# Shaping a minibinder against a MarR family regulator

The starting design is a 68-residue minibinder that lays helix 3 across a mostly helical surface of its target, with further contacts from helix 1 and the C-terminal tail. The target is a MarR family transcriptional regulator from the Terrabacteria group. All structures and binding outcomes here are computed, not measured.

Target sequence: MEEKREITTLNRTPVFAWLRMARIVQKVQYDANKQLRPWNLTLAQFDVLAQVGTTEGMTQQELAASLLVTKGNISQLLDKMELAGLLVRKQEKGRAFRIYLTEEGLTLFAEVVPAHEDFIMQQFLTLSSQEQAQLLSILRKLDHALKS

Starting binder sequence: PSPKAIALAQANRRALADSDPESRERYDRLLRRFMRATGPEESTALKKQLIHAHREGRREITRAFRAD

The two are predicted to dock like this:
């Protein structure tokens, strides 16, 4: 019985798919910062605004774990946003501070988040609705397989 | 309510397309009242209620996304 040596063609498609995803994220984030300028928000500040706006009462540690874009010193970011009147930190007896939007912050959230989502949807218009659904399905599958 | 306020409230409604049916129905009830409001006090109160209802619907979208 003759054993054939395997000649395996290396599948590099995942490497190129990764590189494409990384470049897409970089391009969209760059343009997102420009899209946010009319509201005097950086993308990092928007990230906080969006997360606190959807989930009140997180500690700073919980917020840091939920942020999608923001890296680095969250305490300084929160200080800036609190000084700007967008959020407050409240302490319950013997517990860590929890983060809440002010009424001004909530009003800004309700204006900026829909506008930002419209901007995101526009980035995907070169894809058909069917292609968008297929992309989401594939990304969901990969996301579930990867550990947070 | 002003045309600008109505347009923002409608944009916020469209953003809830992915929320649960209860959140959408709650928002729609408030939106109908807001569009019919005739006095500044009623309009201001309903605008505030719409902002909070919008937030609740987005909270459900985020929960569904994270659970999926």
């Amino acid at each position: 019985m003759e054993e054939k040596r395997e000649i395996t063609t290396l599948n590099r498609t995942p490497v190129f798919a990764w590189l494409r995803m990384a470049r897409i994220v970089q391009k969209v984030q760059y343009d997102a910062n420009k899209q946010l300028r009319p509201w005097n928000l950086t993308l990092a500040q928007f990230d906080v605004l969006a997360q606190v706006g959807t989930t009140e009462g997180m500690t700073q540690q919980e917020l840091a774990a939920s942020l999608l874009v923001t890296k680095g010193n969250i305490s300084q970011l929160l200080d800036k946003m609190e000084l700007a009147g967008l959020l407050v930190r409240k302490q319950e007896k013997g517990r860590a501070f929890r983060i809440y939007l002010t009424e001004e912050g909530l009003t800004l959230f309700a204006e900026v988040v829909p506008a930002h989502e419209d901007f995101i949807m526009q980035q995907f218009l070169t894809l058909s609705s069917q292609e968008q659904a297929q992309l989401l399905s594939i990304l969901r599958k990969l996301d579930h397989a990867l550990k947070s | 309510p002003s045309p600008k306020a109505i347009a923002l409230a409608q944009a916020n409604r469209r953003a809830l397309a992915d929320s649960d049916p209860e959140s959408r129905e709650r928002y729609d009830r408030l939106l109908r009242r807001f569009m019919r409001a005739t006095g500044p006090e009623e309009s201001t109160a309903l605008k505030k209620q719409l902002i909070h209802a919008h937030r609740e619907g987005r909270r459900e979208i985020t929960r569904a996304f994270r659970a999926d």

At the centre, binder I51, H52, H54, R55 and R58 cover a nonpolar patch formed by target L106, F109, A110 and V113. Around it, binder R55, R58 and D68 form salt bridges with target E56, E117 and R140, respectively. Every mutation is in the binder, and each mutant is built from and compared with the template, the best design so far.

## 1. R55Y+R58Y+D68Y

Tyrosines replace the charged partners of target E56, E117 and R140. Both arginines also lean on target F109.

Predicted binding goes down, and the template stays. The mutant has no reliable pose. Lost charge pairing and poorly fitting rings are both plausible causes, and no single mutation can be blamed.

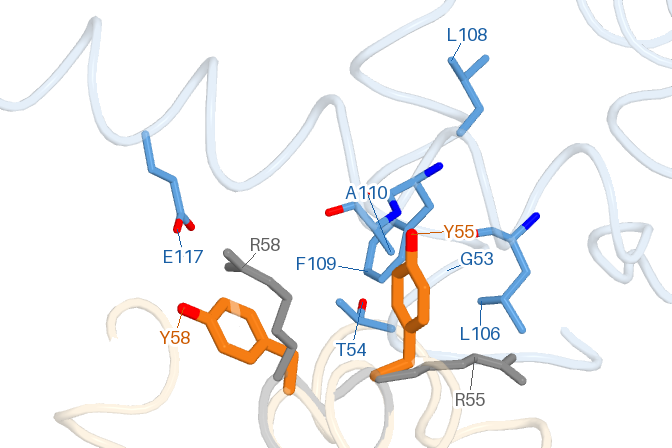
R55Y and R58Y are laid onto the template's pose near target L106, F109 and E117, with old side chains gray, new ones orange and target residues blue. Each close-up shows one of several predicted models, with close polar atoms joined by dashes; only those that persist from model to model count as bonds in the text.

## 2. A15S

A15, on helix 1, only grazes target E117. Serine adds a hydroxyl with little extra bulk.

The prediction places A15S far above the template, and it is carried forward. S15 itself just brushes target V113 and E117, but binder L8, A11 and N12 now settle against target P114, while R55 and R58 give up some packing. A small polar group may suit the nearby carboxylate and help seat helix 1, though its light contacts hardly explain so large a gain.

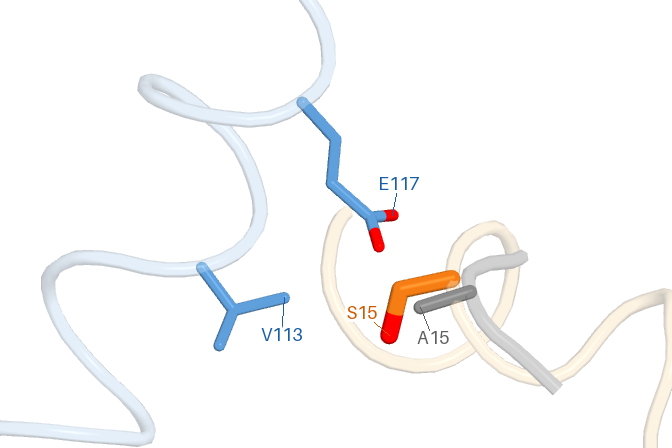
A15S is shown beside target V113 and E117.

## 3. R58E

R58, on helix 3, pairs with target E117. Glutamate reverses its charge.

Introducing R58E sharply decreases predicted affinity, and the mutation is dropped. No dependable pose emerges. The likely cause is repulsion between the new carboxylate and target E117, so this result does not tell us what the salt bridge itself is worth.

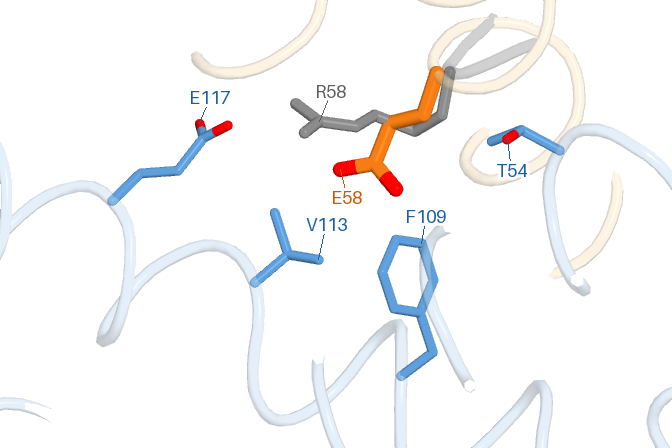
R58E is overlaid on the template's pose near target F109, V113 and E117.

## 4. H54V

H54, on helix 3, rests against target A110 and V113. Valine is smaller and nonpolar.

Note that H54V leaves predicted affinity about as it is, so the template keeps histidine. V54 holds no steady contact. Elsewhere, binder R14 pairs with target D118 and S15 hydrogen-bonds to target E117, while binder L8 and R59 lose packing. These changes may roughly cancel.

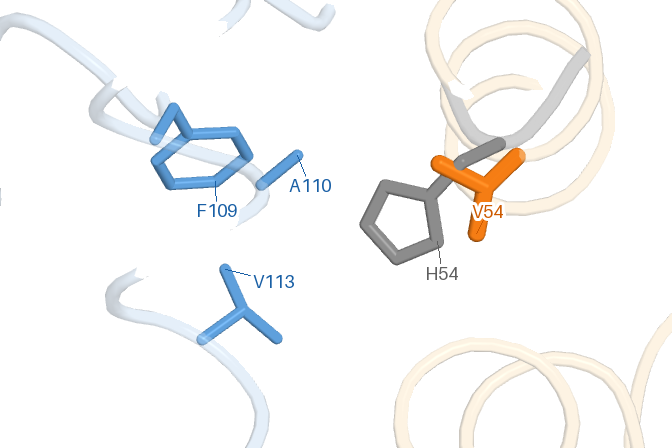
H54V is shown with target F109, A110 and V113.

## 5. N12F+H52A+R58N

On helix 1, N12 hydrogen-bonds to the backbone of target A110 and touches target P114. On helix 3, H52 hydrogen-bonds to target E103 and lies against target L106, while R58 pairs with target E117.

Predicted binding goes down steeply, and the template stands. The mutant cannot be placed with confidence. Phenylalanine may crowd helix 1 while the shorter side chains forfeit polar contacts, but these effects cannot be separated here.

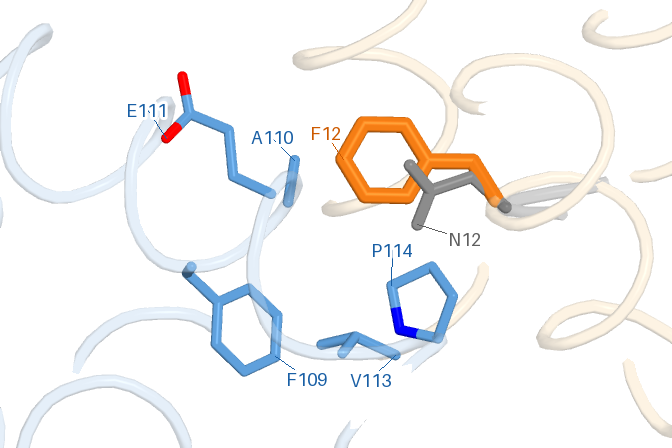
N12F is laid onto the template's pose near target A110, E111 and P114.

## 6. R55V

R55 stretches from helix 3 across target G53 and L106 to a salt bridge with E56, in a target loop.

R55V is computed to fall far below the template and is set aside. V55 contacts target L106 and F109 but cannot pair with target E56, and binder L8, A11 and N12 come away from target P114. In this template, the new packing apparently fails to repay those losses.

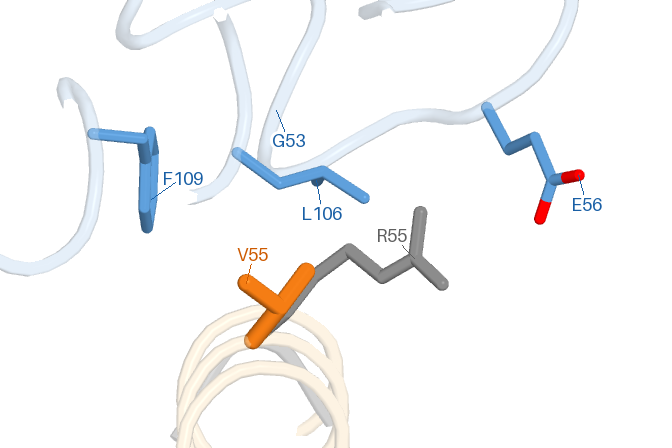
R55V is shown among target G53, E56, L106 and F109.

## 7. H54A+R55Y+R59L

All three positions lie on helix 3. H54 covers target A110 and V113, R55 reaches target G53, E56 and L106, and R59 rests on target T54.

Introducing these mutations greatly decreases predicted affinity, and none is kept. With no trustworthy pose, we can only infer a cause. Alanine offers less packing surface, and removing both arginines strips positive charge from the region facing target E56.

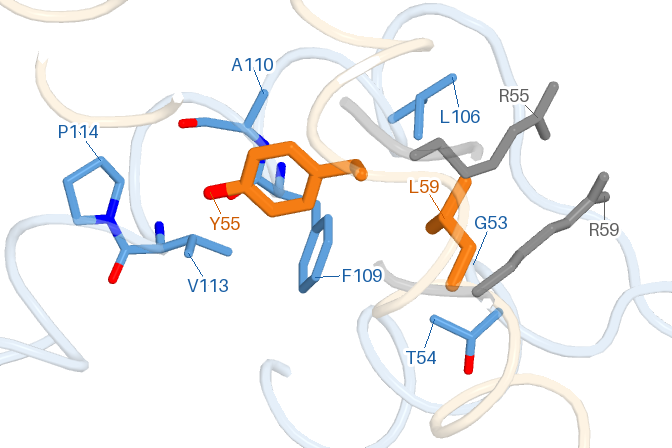
R55Y and R59L are overlaid on the template's pose near target G53, T54, L106 and F109.

## 8. N12L+K48Y+R55K

N12 bonds to the backbone of target A110 and touches target P114. K48, on helix 3, skims target E103, and R55 pairs with target E56.

Note that this combination severely weakens predicted affinity, so the template is unchanged. The pose is uncertain. Leucine lacks the hydrogen-bonding amide of asparagine, tyrosine removes a charge, and lysine has less reach than arginine. Any of these could contribute.

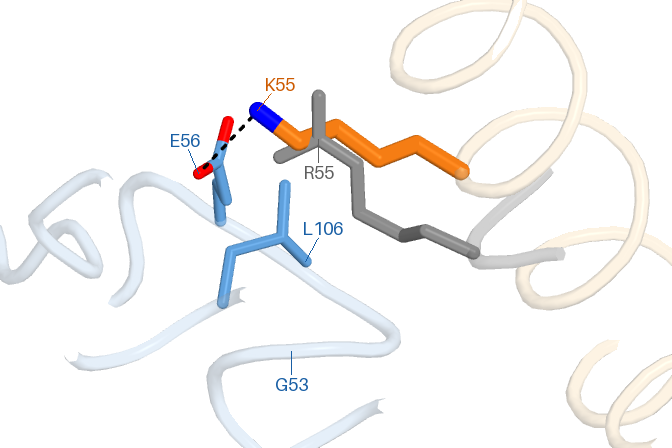
R55K is shown with target G53, E56 and L106.

## 9. D68Q

D68, the binder's last residue, lies against target R140 and forms a salt bridge with it. Glutamine is longer and neutral.

Predicted binding drops a long way with D68Q, so aspartate stays. No convincing pose is found. Because this mutation comes alone, it suggests that the charge pair is an important anchor even though it sits on a tail.

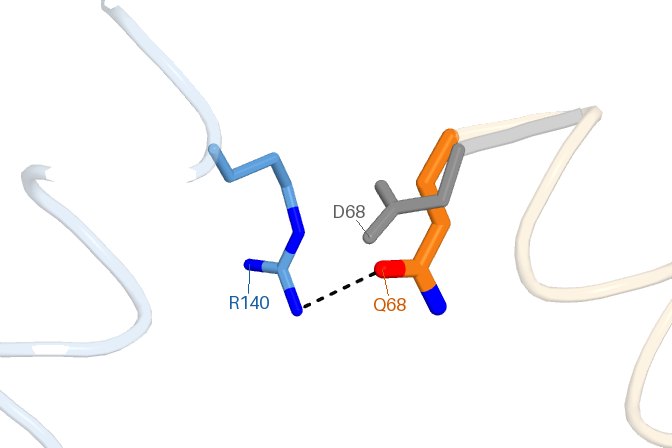
D68Q is shown beside target R140.

## 10. S15I

S15 lightly touches target V113 and E117. Isoleucine puts a branched hydrocarbon in its place.

The prediction puts S15I far below the template, which keeps serine. Its contacts cannot be assigned reliably. Isoleucine is larger than either alanine or serine, so it probably crowds the gap between helix 1 and the target, and it offers the nearby carboxylate no polar partner.

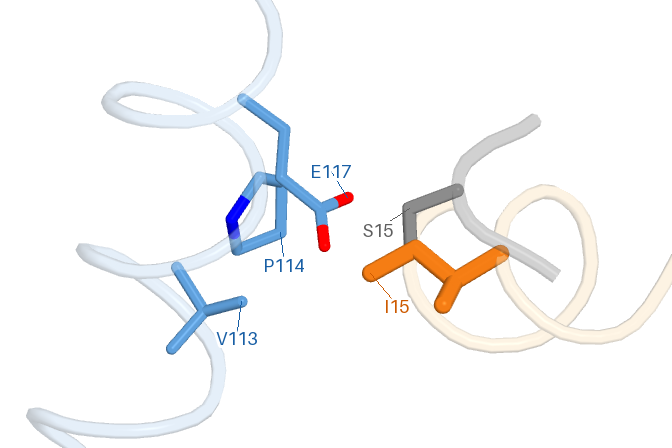
S15I is shown with target V113, P114 and E117.

## 11. H54Y

H54 sits on target A110 and V113. Tyrosine supplies a larger aromatic side chain.

Introducing H54Y increases predicted affinity, and this mutant becomes the template. Y54 spans target F109, A110 and P114. Helix 1 adjusts as well: S15 hydrogen-bonds to target E117 and meets target P114 as L8 and A11 leave it, and N12 trades its hydrogen bond to target A110 for packing. The ring likely fills this nonpolar surface better than histidine or valine does.

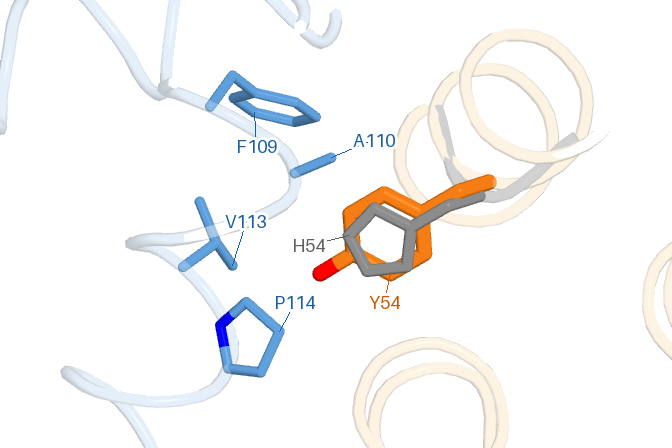
H54Y is shown among target F109, A110, V113 and P114.

## 12. N12L

N12 now rests against target A110. Leucine has a similar shape but is nonpolar and somewhat bulkier.

Note that N12L weakens predicted affinity, so it is not kept. L12 still touches target A110, and the contacts do not explain the loss. A compact amide may simply suit a position so near the target backbone.

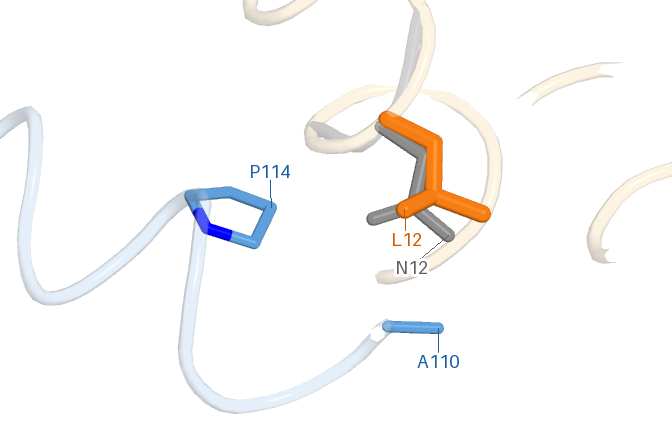
N12L is shown beside target A110 and P114.

## 13. I51M

I51, on helix 3, nestles among target L106, T107 and A110. Methionine is also hydrophobic, but is unbranched and more flexible.

Predicted binding goes down sharply, and isoleucine remains. M51 keeps target L106 and A110 but loses T107, and binder S15, H52 and Y54 each lose some packing. The branched shape of isoleucine probably helps seat its neighbours, which hydrophobicity alone does not ensure.

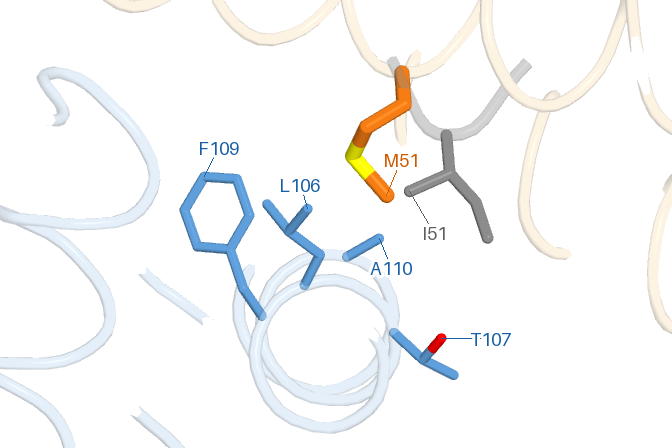
I51M is shown with target L106, T107, F109 and A110.

## 14. R58M

R58 lies against target F109 and pairs with target E117. Methionine keeps a long chain without the charge.

The prediction places R58M about level with the template, which is retained. M58 still contacts target F109, although the salt bridge and some helix 1 packing are gone. The bridge therefore seems dispensable here, which supports repulsion as the explanation for R58E.

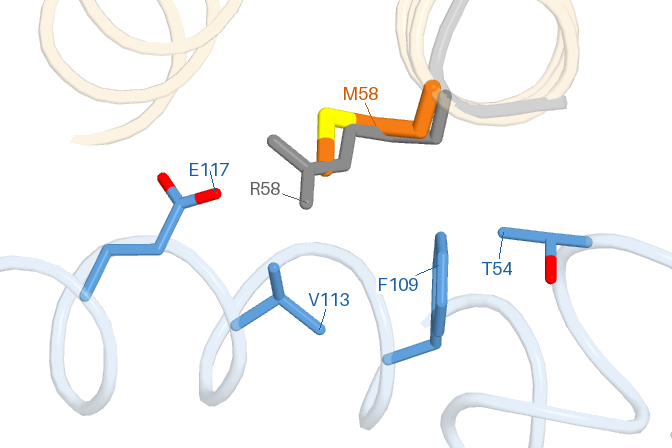
R58M is shown near target F109, V113 and E117.

## 15. N12F

N12, which touches target A110, is replaced by phenylalanine, this time alone.

Introducing N12F greatly decreases predicted affinity, and the template holds. There is no reliable pose to inspect. Leucine costs something here and phenylalanine much more, a trend consistent with limited room between helix 1 and the target.

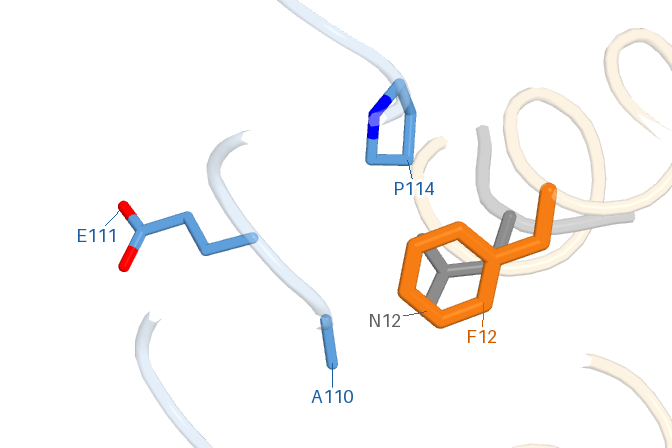
N12F is shown with target A110, E111 and P114.

## 16. K48R

K48 makes only glancing contact with target E103. Arginine keeps the charge and extends the reach.

Note that K48R leaves predicted affinity essentially unchanged, so lysine stays. R48 does form a salt bridge with target E103. At the rim of an interface, competition from water and the cost of ordering a long side chain may cancel such a gain.

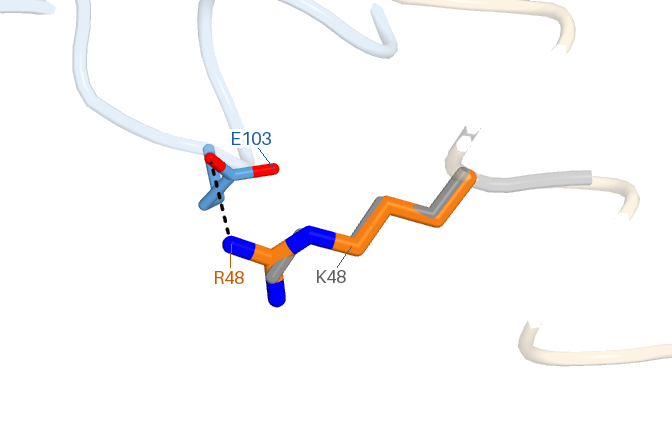
K48R is shown beside target E103.

## 17. R55V+R58M+R66N

R55 contacts target G53, L106 and F109 and pairs with target E56. R58 touches target F109 and pairs with target E117. R66, late in helix 3, hydrogen-bonds to target Q51 and T55.

Predicted binding goes up, and all three mutations are carried forward. V55 lies against target L106 and F109, M58 also meets F109, and N66 has no lasting contact. Binder R59 now hydrogen-bonds to the backbone of target G53 and reaches target E56, while S15, H52 and Y54 lose some packing.

Recall that R55V alone is very costly in an earlier template. Here R59 may take over the polar role of R55, leaving valine and methionine to cover the nonpolar patch beside Y54. No single mutation can be given the credit.

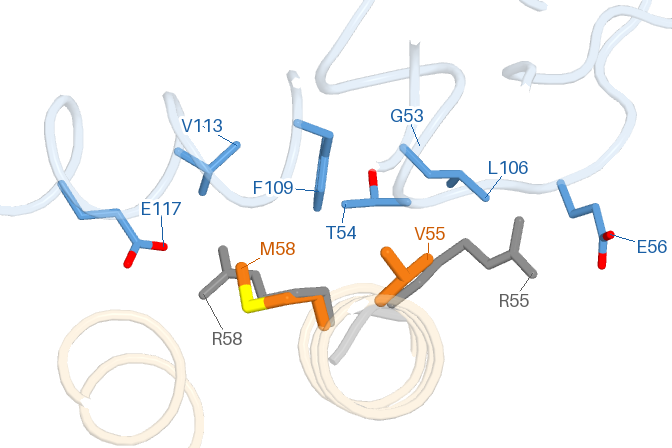
R55V and R58M are shown with target G53, E56, L106, F109 and E117.

## The best design and what the target favors

Mutant 17 is the best design overall, with a confidently modelled interface and far better predicted binding than the start. It carries A15S+H54Y+R55V+R58M+R66N.

Final binder sequence: PSPKAIALAQANRRSLADSDPESRERYDRLLRRFMRATGPEESTALKKQLIHAYVEGMREITRAFNAD

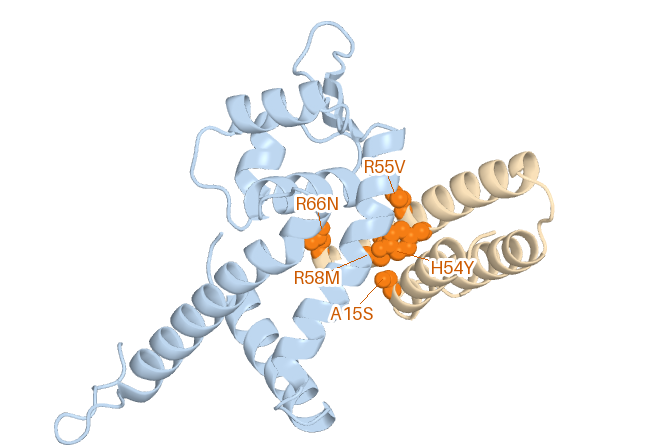
The final complex is shown with the target pale blue, the binder pale orange and the side chains that differ from the start as orange spheres.

The predictions favor a closely fitted hydrophobic face on helix 3, covering target L106, F109 and A110. Its core is a branched isoleucine at binder position 51 and a tyrosine at 54. Valine at 55 and methionine at 58 suit it in combination with R66N, where binder R59 attends to target G53 and E56. On helix 1, the preference is for small polar side chains: asparagine at 12, and serine at 15 facing target E117.

At the edges, the predictions favor keeping aspartate at 68 opposite target R140, and the best design also retains the hydrogen bond from binder H52 to target E103. Salt bridges from positions 48 and 58 appear to add little. The predictions argue against bulky nonpolar groups at 12 or 15, methionine at 51, negative charge at 58, a neutral side chain at 68, and removing R55 when nothing else engages target E56.